An arginine on a β-strand of NapD, a chaperone from Pseudomonadota, is the most distinctive residue of the site considered here. It places a positive charge between small hydrophobic side chains on the sheet and a loop that carries an aspartate. The binder is a nanobody of 126 residues. All structures and outcomes below come from computational prediction, and none has been measured in an experiment.

Target sequence: MNLCSMVLNARPAQAAAVRTRLEAIEGVEVHAVSDTGRLVLTLEHPDRTYYAETMMQMHNVAGVLSAALIYEFHDEQEVTQKEVSQ

Starting nanobody: EVQLVESGGGLVQPGGSLRLSCAASGRTLSDYVMAWFRQAPGQEREFVAGISRSGDKTLYADSVRGRFTNSRDNSKNTLYLQMNSLRAEDTAVYYCAASDFDELFPGMPSGLFDYWGQGTLVTVSS

Residues are numbered sequentially along each chain, not by an antibody scheme. The target's arginine is Arg38. Strands also supply Val7, His31 to Ser34, Leu39, Val40, Ile70 and Tyr71, while Asp35 and Thr36 lie in the loop and Arg19 in a helix. The nanobody meets this surface mostly through CDR3, its third binding loop. Each trial is compared with the baseline, the best design up to that point, which at first is the starting nanobody.

## Trial 1: Arg53Leu and Asp100Glu

The binder's Arg53, in CDR2, forms a salt bridge with target Asp35. Its Asp100, in CDR3, forms one with target Arg38, packs against Ser34 and Asp35, and hydrogen bonds to the backbone of Asp35 and Thr36, despite lying near the like charge of Asp35.

Together, Arg53Leu and Asp100Glu are predicted to destabilize the complex severely. The variant has no reliable placement on the target, so its contacts cannot be read. Leucine cannot form a salt bridge and glutamate carries its charge farther out, but this trial cannot divide the blame.

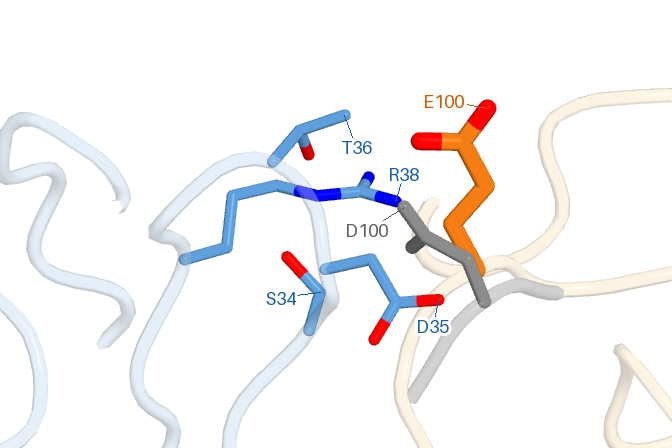
Asp100Glu, overlaid on the earlier pose near Ser34, Asp35, Thr36 and Arg38, with the old side chain gray, the new one orange and target residues blue. In every panel, a dashed line is a polar contact in that particular model; some don't hold up in repeat predictions, and the text doesn't count them.

## Trial 2: Asp100Thr

This mutation replaces only the binder aspartate that links target Arg38 to the loop at Asp35 and Thr36. It is expected to hurt a great deal, and no dependable binding pose emerges. Threonine can hydrogen bond, but it is neutral and branches close to the backbone, so it probably cannot serve both Arg38 and the loop as a carboxylate does.

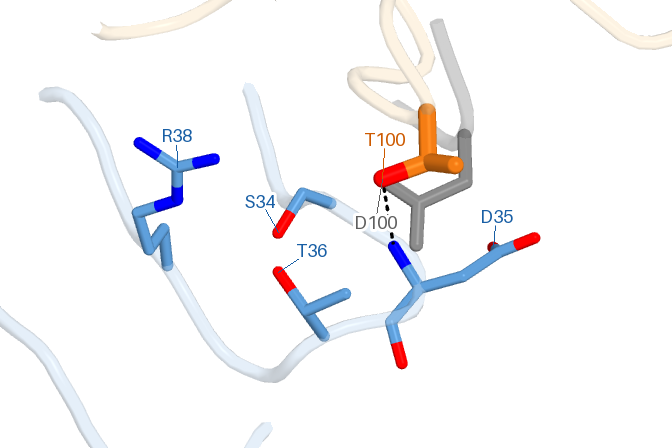
Asp100Thr beside target Ser34, Asp35, Thr36 and Arg38.

## Trial 3: Asp100Leu

Leucine has roughly the shape of Asp100 but offers hydrocarbon to the same target partners, Arg38 and the loop backbone. The prediction is a strongly destabilized complex, again with an uncertain pose. Shape alone seems insufficient among charged and hydrogen-bonding neighbours.

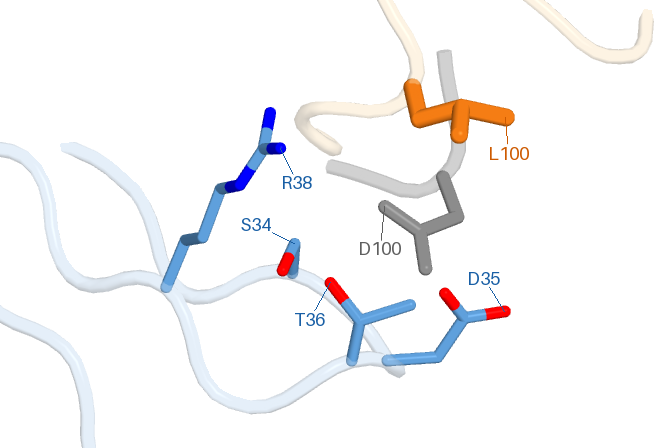
Asp100Leu with Ser34, Asp35, Thr36 and Arg38 of the target.

## Trial 4: Asp100Glu

Here glutamate replaces Asp100 with Arg53 left intact, keeping the negative charge that faces target Arg38 and adding one methylene group. Even alone, the mutation is expected to hurt badly, and the nanobody cannot be placed with confidence. The position appears to need the right reach as well as the right charge. Since this mutation suffices for a large loss, trial 1 says little about Arg53Leu.

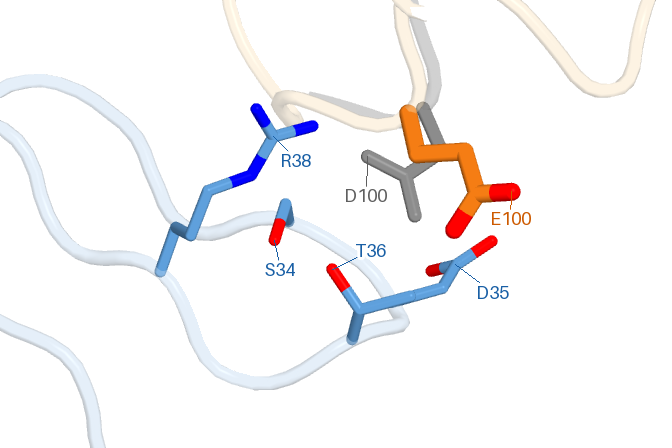
Asp100Glu laid onto the earlier pose, with target Ser34, Asp35, Thr36 and Arg38.

## Trial 5: Val33Ile and Glu103Thr

The binder's own Val33, in CDR1, has no consistent contact with the target, while Glu103 in CDR3 packs against target Ala32. This pair of mutations is predicted to destabilize the complex. Thr103 still rests on Ala32 and Ile33 makes no lasting contact, so the contacts do not explain the loss, and neither mutation can be singled out.

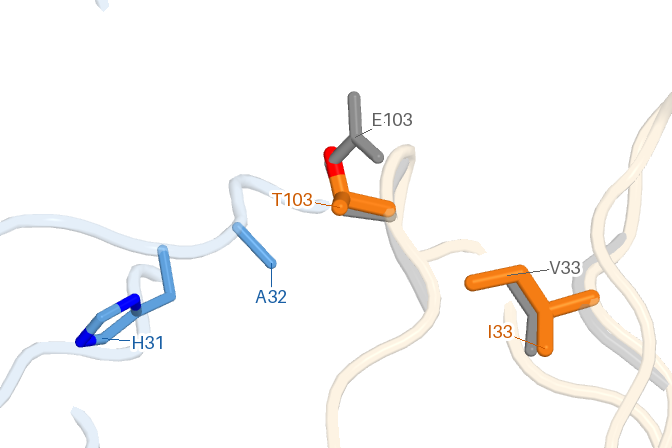
Glu103Thr and Val33Ile, with the old binder laid onto the new pose near target His31 and Ala32.

## Trial 6: Glu103Lys

Glu103Lys reverses the charge of the binder residue lying against target Ala32. Predicted stability is essentially unchanged, and the baseline stays. Lys103 leaves Ala32 and sits near the like charge of target Arg19, while Asp100 loses a hydrogen bond to the Asp35 backbone. Tolerance of a charge reversal suggests that this side chain contributes little.

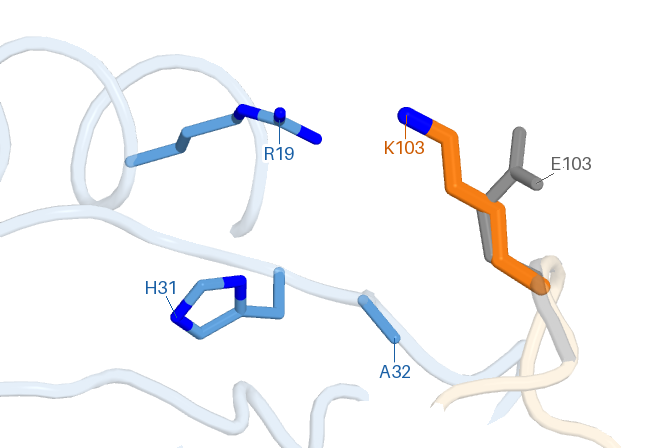
Glu103Lys near target Arg19, His31 and Ala32.

## Trial 7: Arg53Lys

Lysine preserves the positive charge with which binder Arg53 pairs with target Asp35. A large destabilization is predicted, with no trustworthy pose. Arginine's flat guanidinium group reaches farther and can meet both oxygens of a carboxylate, a geometry that lysine's single amino group may fail to reproduce.

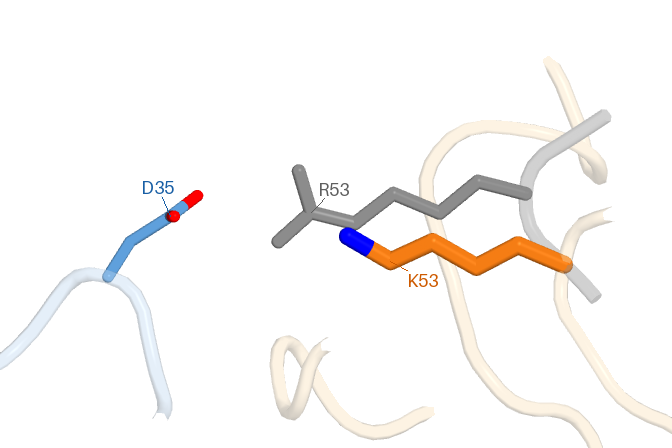
Arg53Lys and target Asp35.

## Trial 8: Asp102Gln and Phe105Trp

Both positions are in CDR3. Asp102 packs on target Val33 and hydrogen bonds to its backbone through both main chain and side chain. Phe105 lies on target Ala32 and Val40.

The two mutations together are expected to help, and both enter the baseline. Gln102 keeps the packing and main-chain bond with Val33, and its side chain now hydrogen bonds to target Asp35. Trp105 extends the aromatic contact to His31. Meanwhile Asp100 loses its packing on Ser34, a bond to the Asp35 backbone and its close approach to that residue's charge. A neutral amide plausibly suits an acidic neighbour, and a larger ring covers more of the sheet, but either could account for the gain.

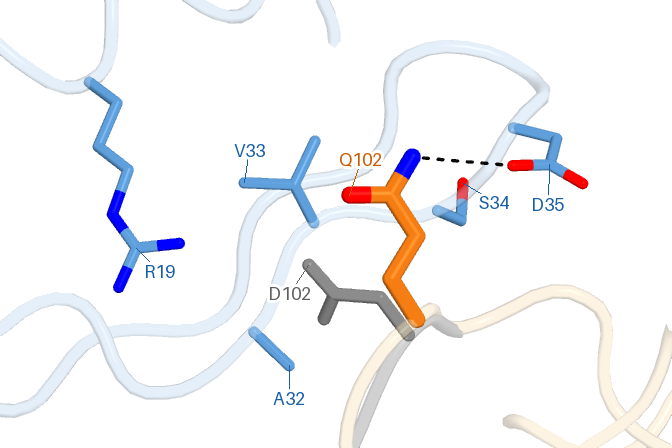
Asp102Gln among target Arg19, Ala32, Val33, Ser34 and Asp35.

## Trial 9: Pro109Arg

Pro109, farther along the binder's CDR3, only grazes target Ile70. Arginine here is predicted to stabilize the complex and is carried forward. Arg109 packs against Ile70, and Asp100 moves back near the charge of Asp35. No new salt bridge appears, so the benefit may come from arginine's long aliphatic stem lying on a hydrophobic side chain.

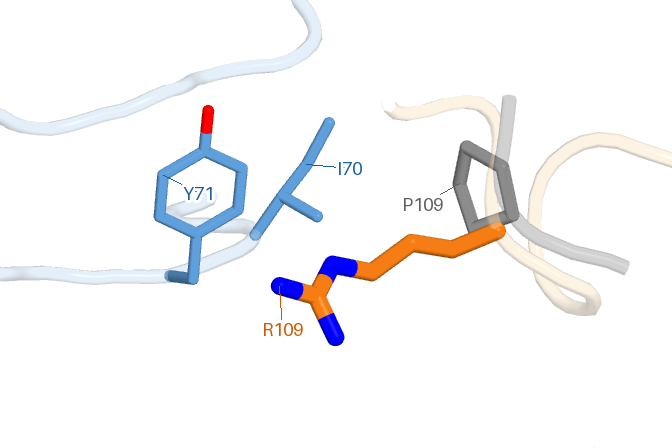
Pro109Arg beside target Ile70 and Tyr71.

## Trial 10: Ser99Thr

This mutation adds a methyl group to a CDR3 residue in marginal contact with target Arg38. It is expected to help, so Thr99 joins the baseline. The contact with Arg38 stays marginal, and binder Pro106 takes over from Trp105 in packing on target His31. These contacts give no clear explanation, although a branched side chain might steady the loop next to Asp100.

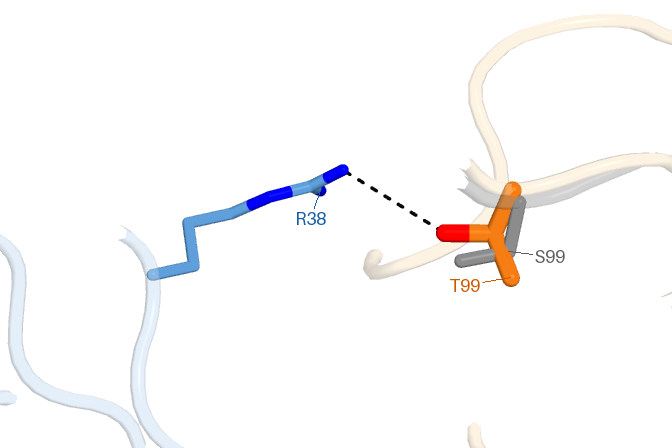
Ser99Thr next to target Arg38.

## Trial 11: Asp100Asn and Phe101Trp

In the baseline, binder Asp100 holds its salt bridge to Arg38, a main-chain bond to Asp35, and hydrogen bonds to the backbone and side chain of Thr36. Phe101 sits centrally, against target Ala32, Val33, Ser34, Arg38 and Val40.

Changing both is predicted to destabilize the complex greatly. Asn100 keeps the main-chain bond, but has only a hydrogen bond to Arg38 and none to Thr36. Trp101 additionally reaches Val7 and Leu39. Elsewhere in the binder, Glu103 gains a salt bridge to target Arg19 and packing on Ala32, Trp105 displaces Pro106 at His31, and Leu112 leaves Val7. Losing the carboxylate would fit the earlier results at position 100, though the bulkier ring may also contribute. Added contacts do not guarantee a better design.

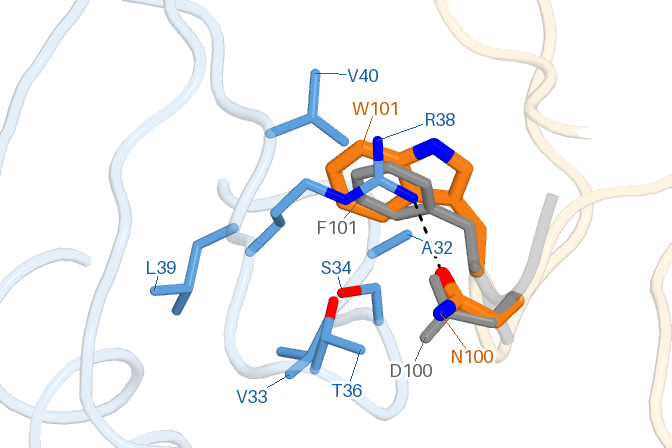
Phe101Trp and Asp100Asn with target Ala32, Val33, Ser34, Thr36, Arg38, Leu39 and Val40.

## Trial 12: Gly107Ala

Gly107 lies within the binder's CDR3 and has no persistent target contact. Giving it a methyl group is expected to hurt severely, and the pose becomes unreliable. Contacts cannot explain this. Glycine permits backbone angles and tight spaces that alanine does not, and the loop may depend on either.

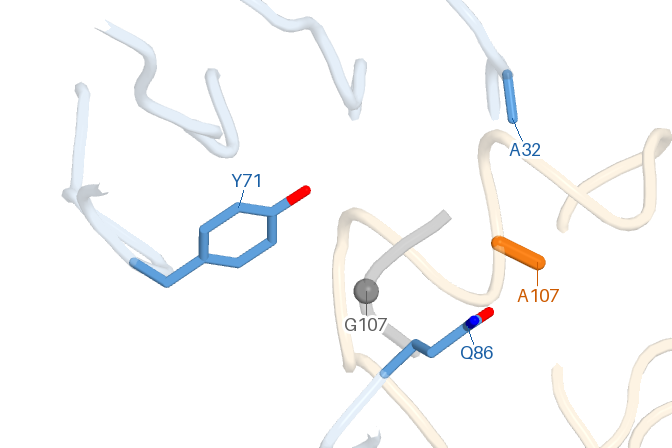
Gly107Ala overlaid on the earlier pose, with target Ala32, Tyr71 and Gln86.

## Trial 13: Asp100Thr

Threonine again replaces the binder aspartate that engages target Arg38, Asp35 and Thr36, now in a baseline carrying the mutations of trials 8 to 10. Destabilization is predicted, though less than in trial 2. This time a pose survives. Thr100 keeps the packing and main-chain bond with Asp35, but the salt bridge to Arg38 becomes a hydrogen bond and the bonds to Thr36 vanish. Removing the like charge near Asp35 apparently does not repay those losses, although the improved surroundings may cushion them.

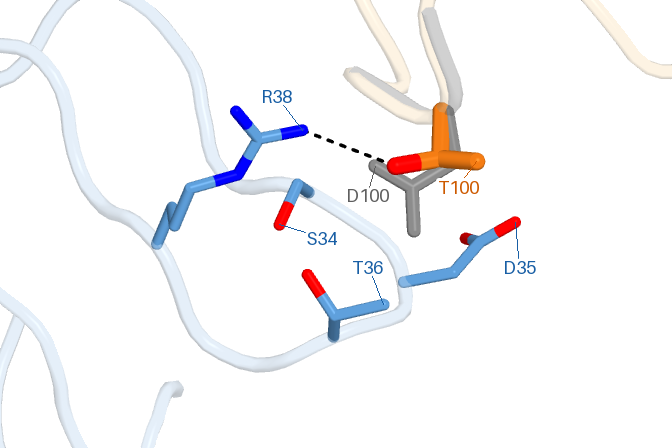
Asp100Thr facing target Ser34, Asp35, Thr36 and Arg38.

## Trial 14: Gln102Phe

Binder Gln102 packs on target Val33, pairs with its backbone and hydrogen bonds to Asp35. Phenylalanine in its place is expected to do substantial harm. Phe102 retains the main-chain bond and packs along Val33, Ser34 and Asp35, while Glu103 gains a salt bridge to target Arg19. The side-chain bond to Asp35 is gone, however. Both aspartate and glutamine make a side-chain hydrogen bond from this position, so a nonpolar ring probably leaves polar target groups unsatisfied.

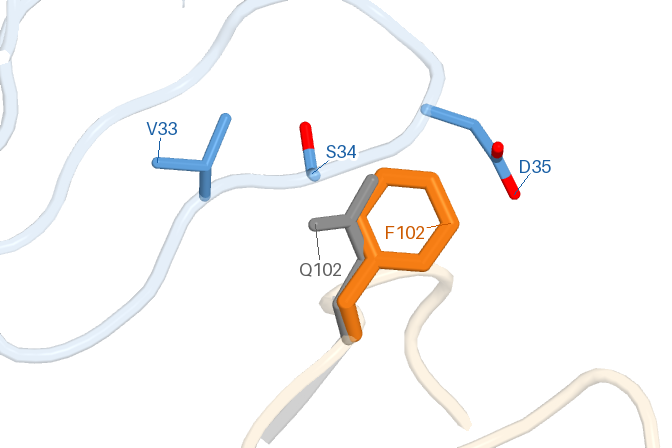
Gln102Phe against target Val33, Ser34 and Asp35.

## Trial 15: Gly111Val

Gly111, in the binder's CDR3, makes no regular contact with the target. The prediction for valine is a more stable complex, and it becomes part of the baseline. Val111 itself only brushes target Ile70, but Arg109 now also packs on Tyr71, and Leu112 gains Val40 and Ile70. The effect looks indirect: valine may restrict the backbone so that its neighbours settle onto the hydrophobic patch.

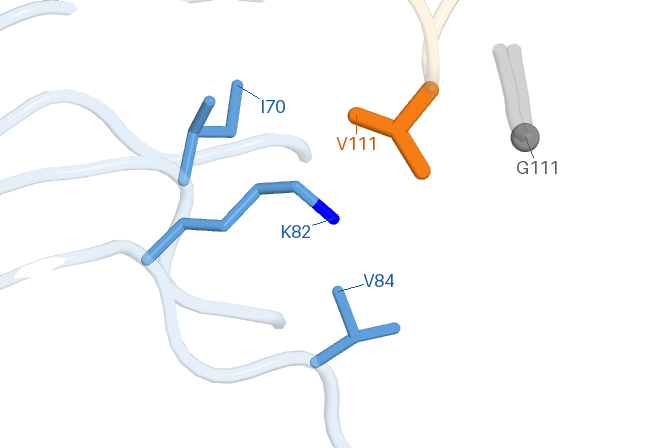
Gly111Val near target Ile70, Lys82 and Val84.

## Trial 16: Arg109Pro

This mutation restores the starting proline where binder Arg109 lies across target Ile70 and Tyr71. The reversal is expected to hurt, so arginine stays. Pro109 packs on Ile70 but misses Tyr71, and Trp105 replaces Pro106 against His31. Together with trial 9, this suggests that the longer side chain covers this patch better.

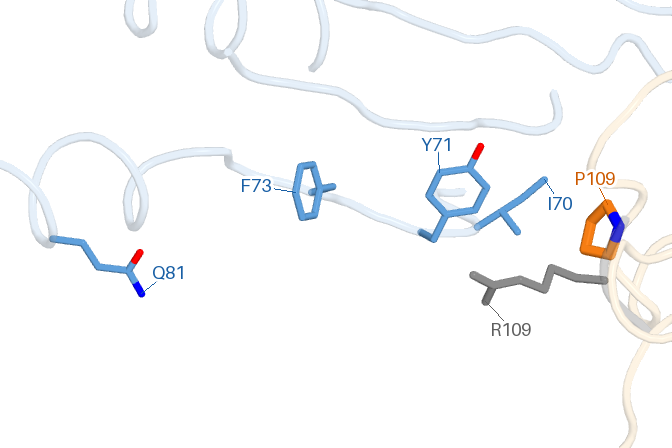
Arg109Pro with target Ile70, Tyr71, Phe73 and Gln81.

## What NapD asks of a binder

The best design is the one from trial 15, carrying Ser99Thr, Asp102Gln, Phe105Trp, Pro109Arg and Gly111Val. Its modelled interface is confident, and it is predicted to form a far more stable complex than the starting nanobody.

Final nanobody: EVQLVESGGGLVQPGGSLRLSCAASGRTLSDYVMAWFRQAPGQEREFVAGISRSGDKTLYADSVRGRFTNSRDNSKNTLYLQMNSLRAEDTAVYYCAATDFQELWPGMRSVLFDYWGQGTLVTVSS

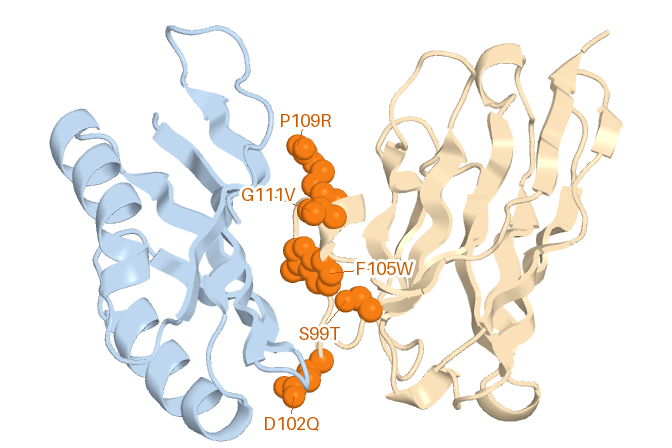
The whole final complex, with the target pale blue, the binder pale orange and side chains that differ from the start as orange spheres.

The predictions favor precise polar partners around the target's loop: binder Arg53 for Asp35, and Asp100 for Arg38 and Thr36. Binder Asp114 also pairs with Arg38, though it is never varied. Position 102 bonds to the backbone of target Val33 and does best with a polar side chain, with glutamine reaching Asp35 in the best design.

Over the sheet, the favored design uses broad nonpolar contact. Binder Phe101 occupies the centre, Trp105 covers target Ala32 and Val40, and Pro106 meets His31. Leu112 lies on Val7, Val40 and Ile70, and the long Arg109 spans Ile70 and Tyr71. Tryptophan at 105 is supported only in combination with Gln102. Thr99 and Val111 seem to help by shaping CDR3, while position 103 tolerates either charge.

The predictions argue against replacing Asp100, even with glutamate, against lysine at 53, against phenylalanine at 102, against returning to proline at 109, and against adding even a methyl group to Gly107.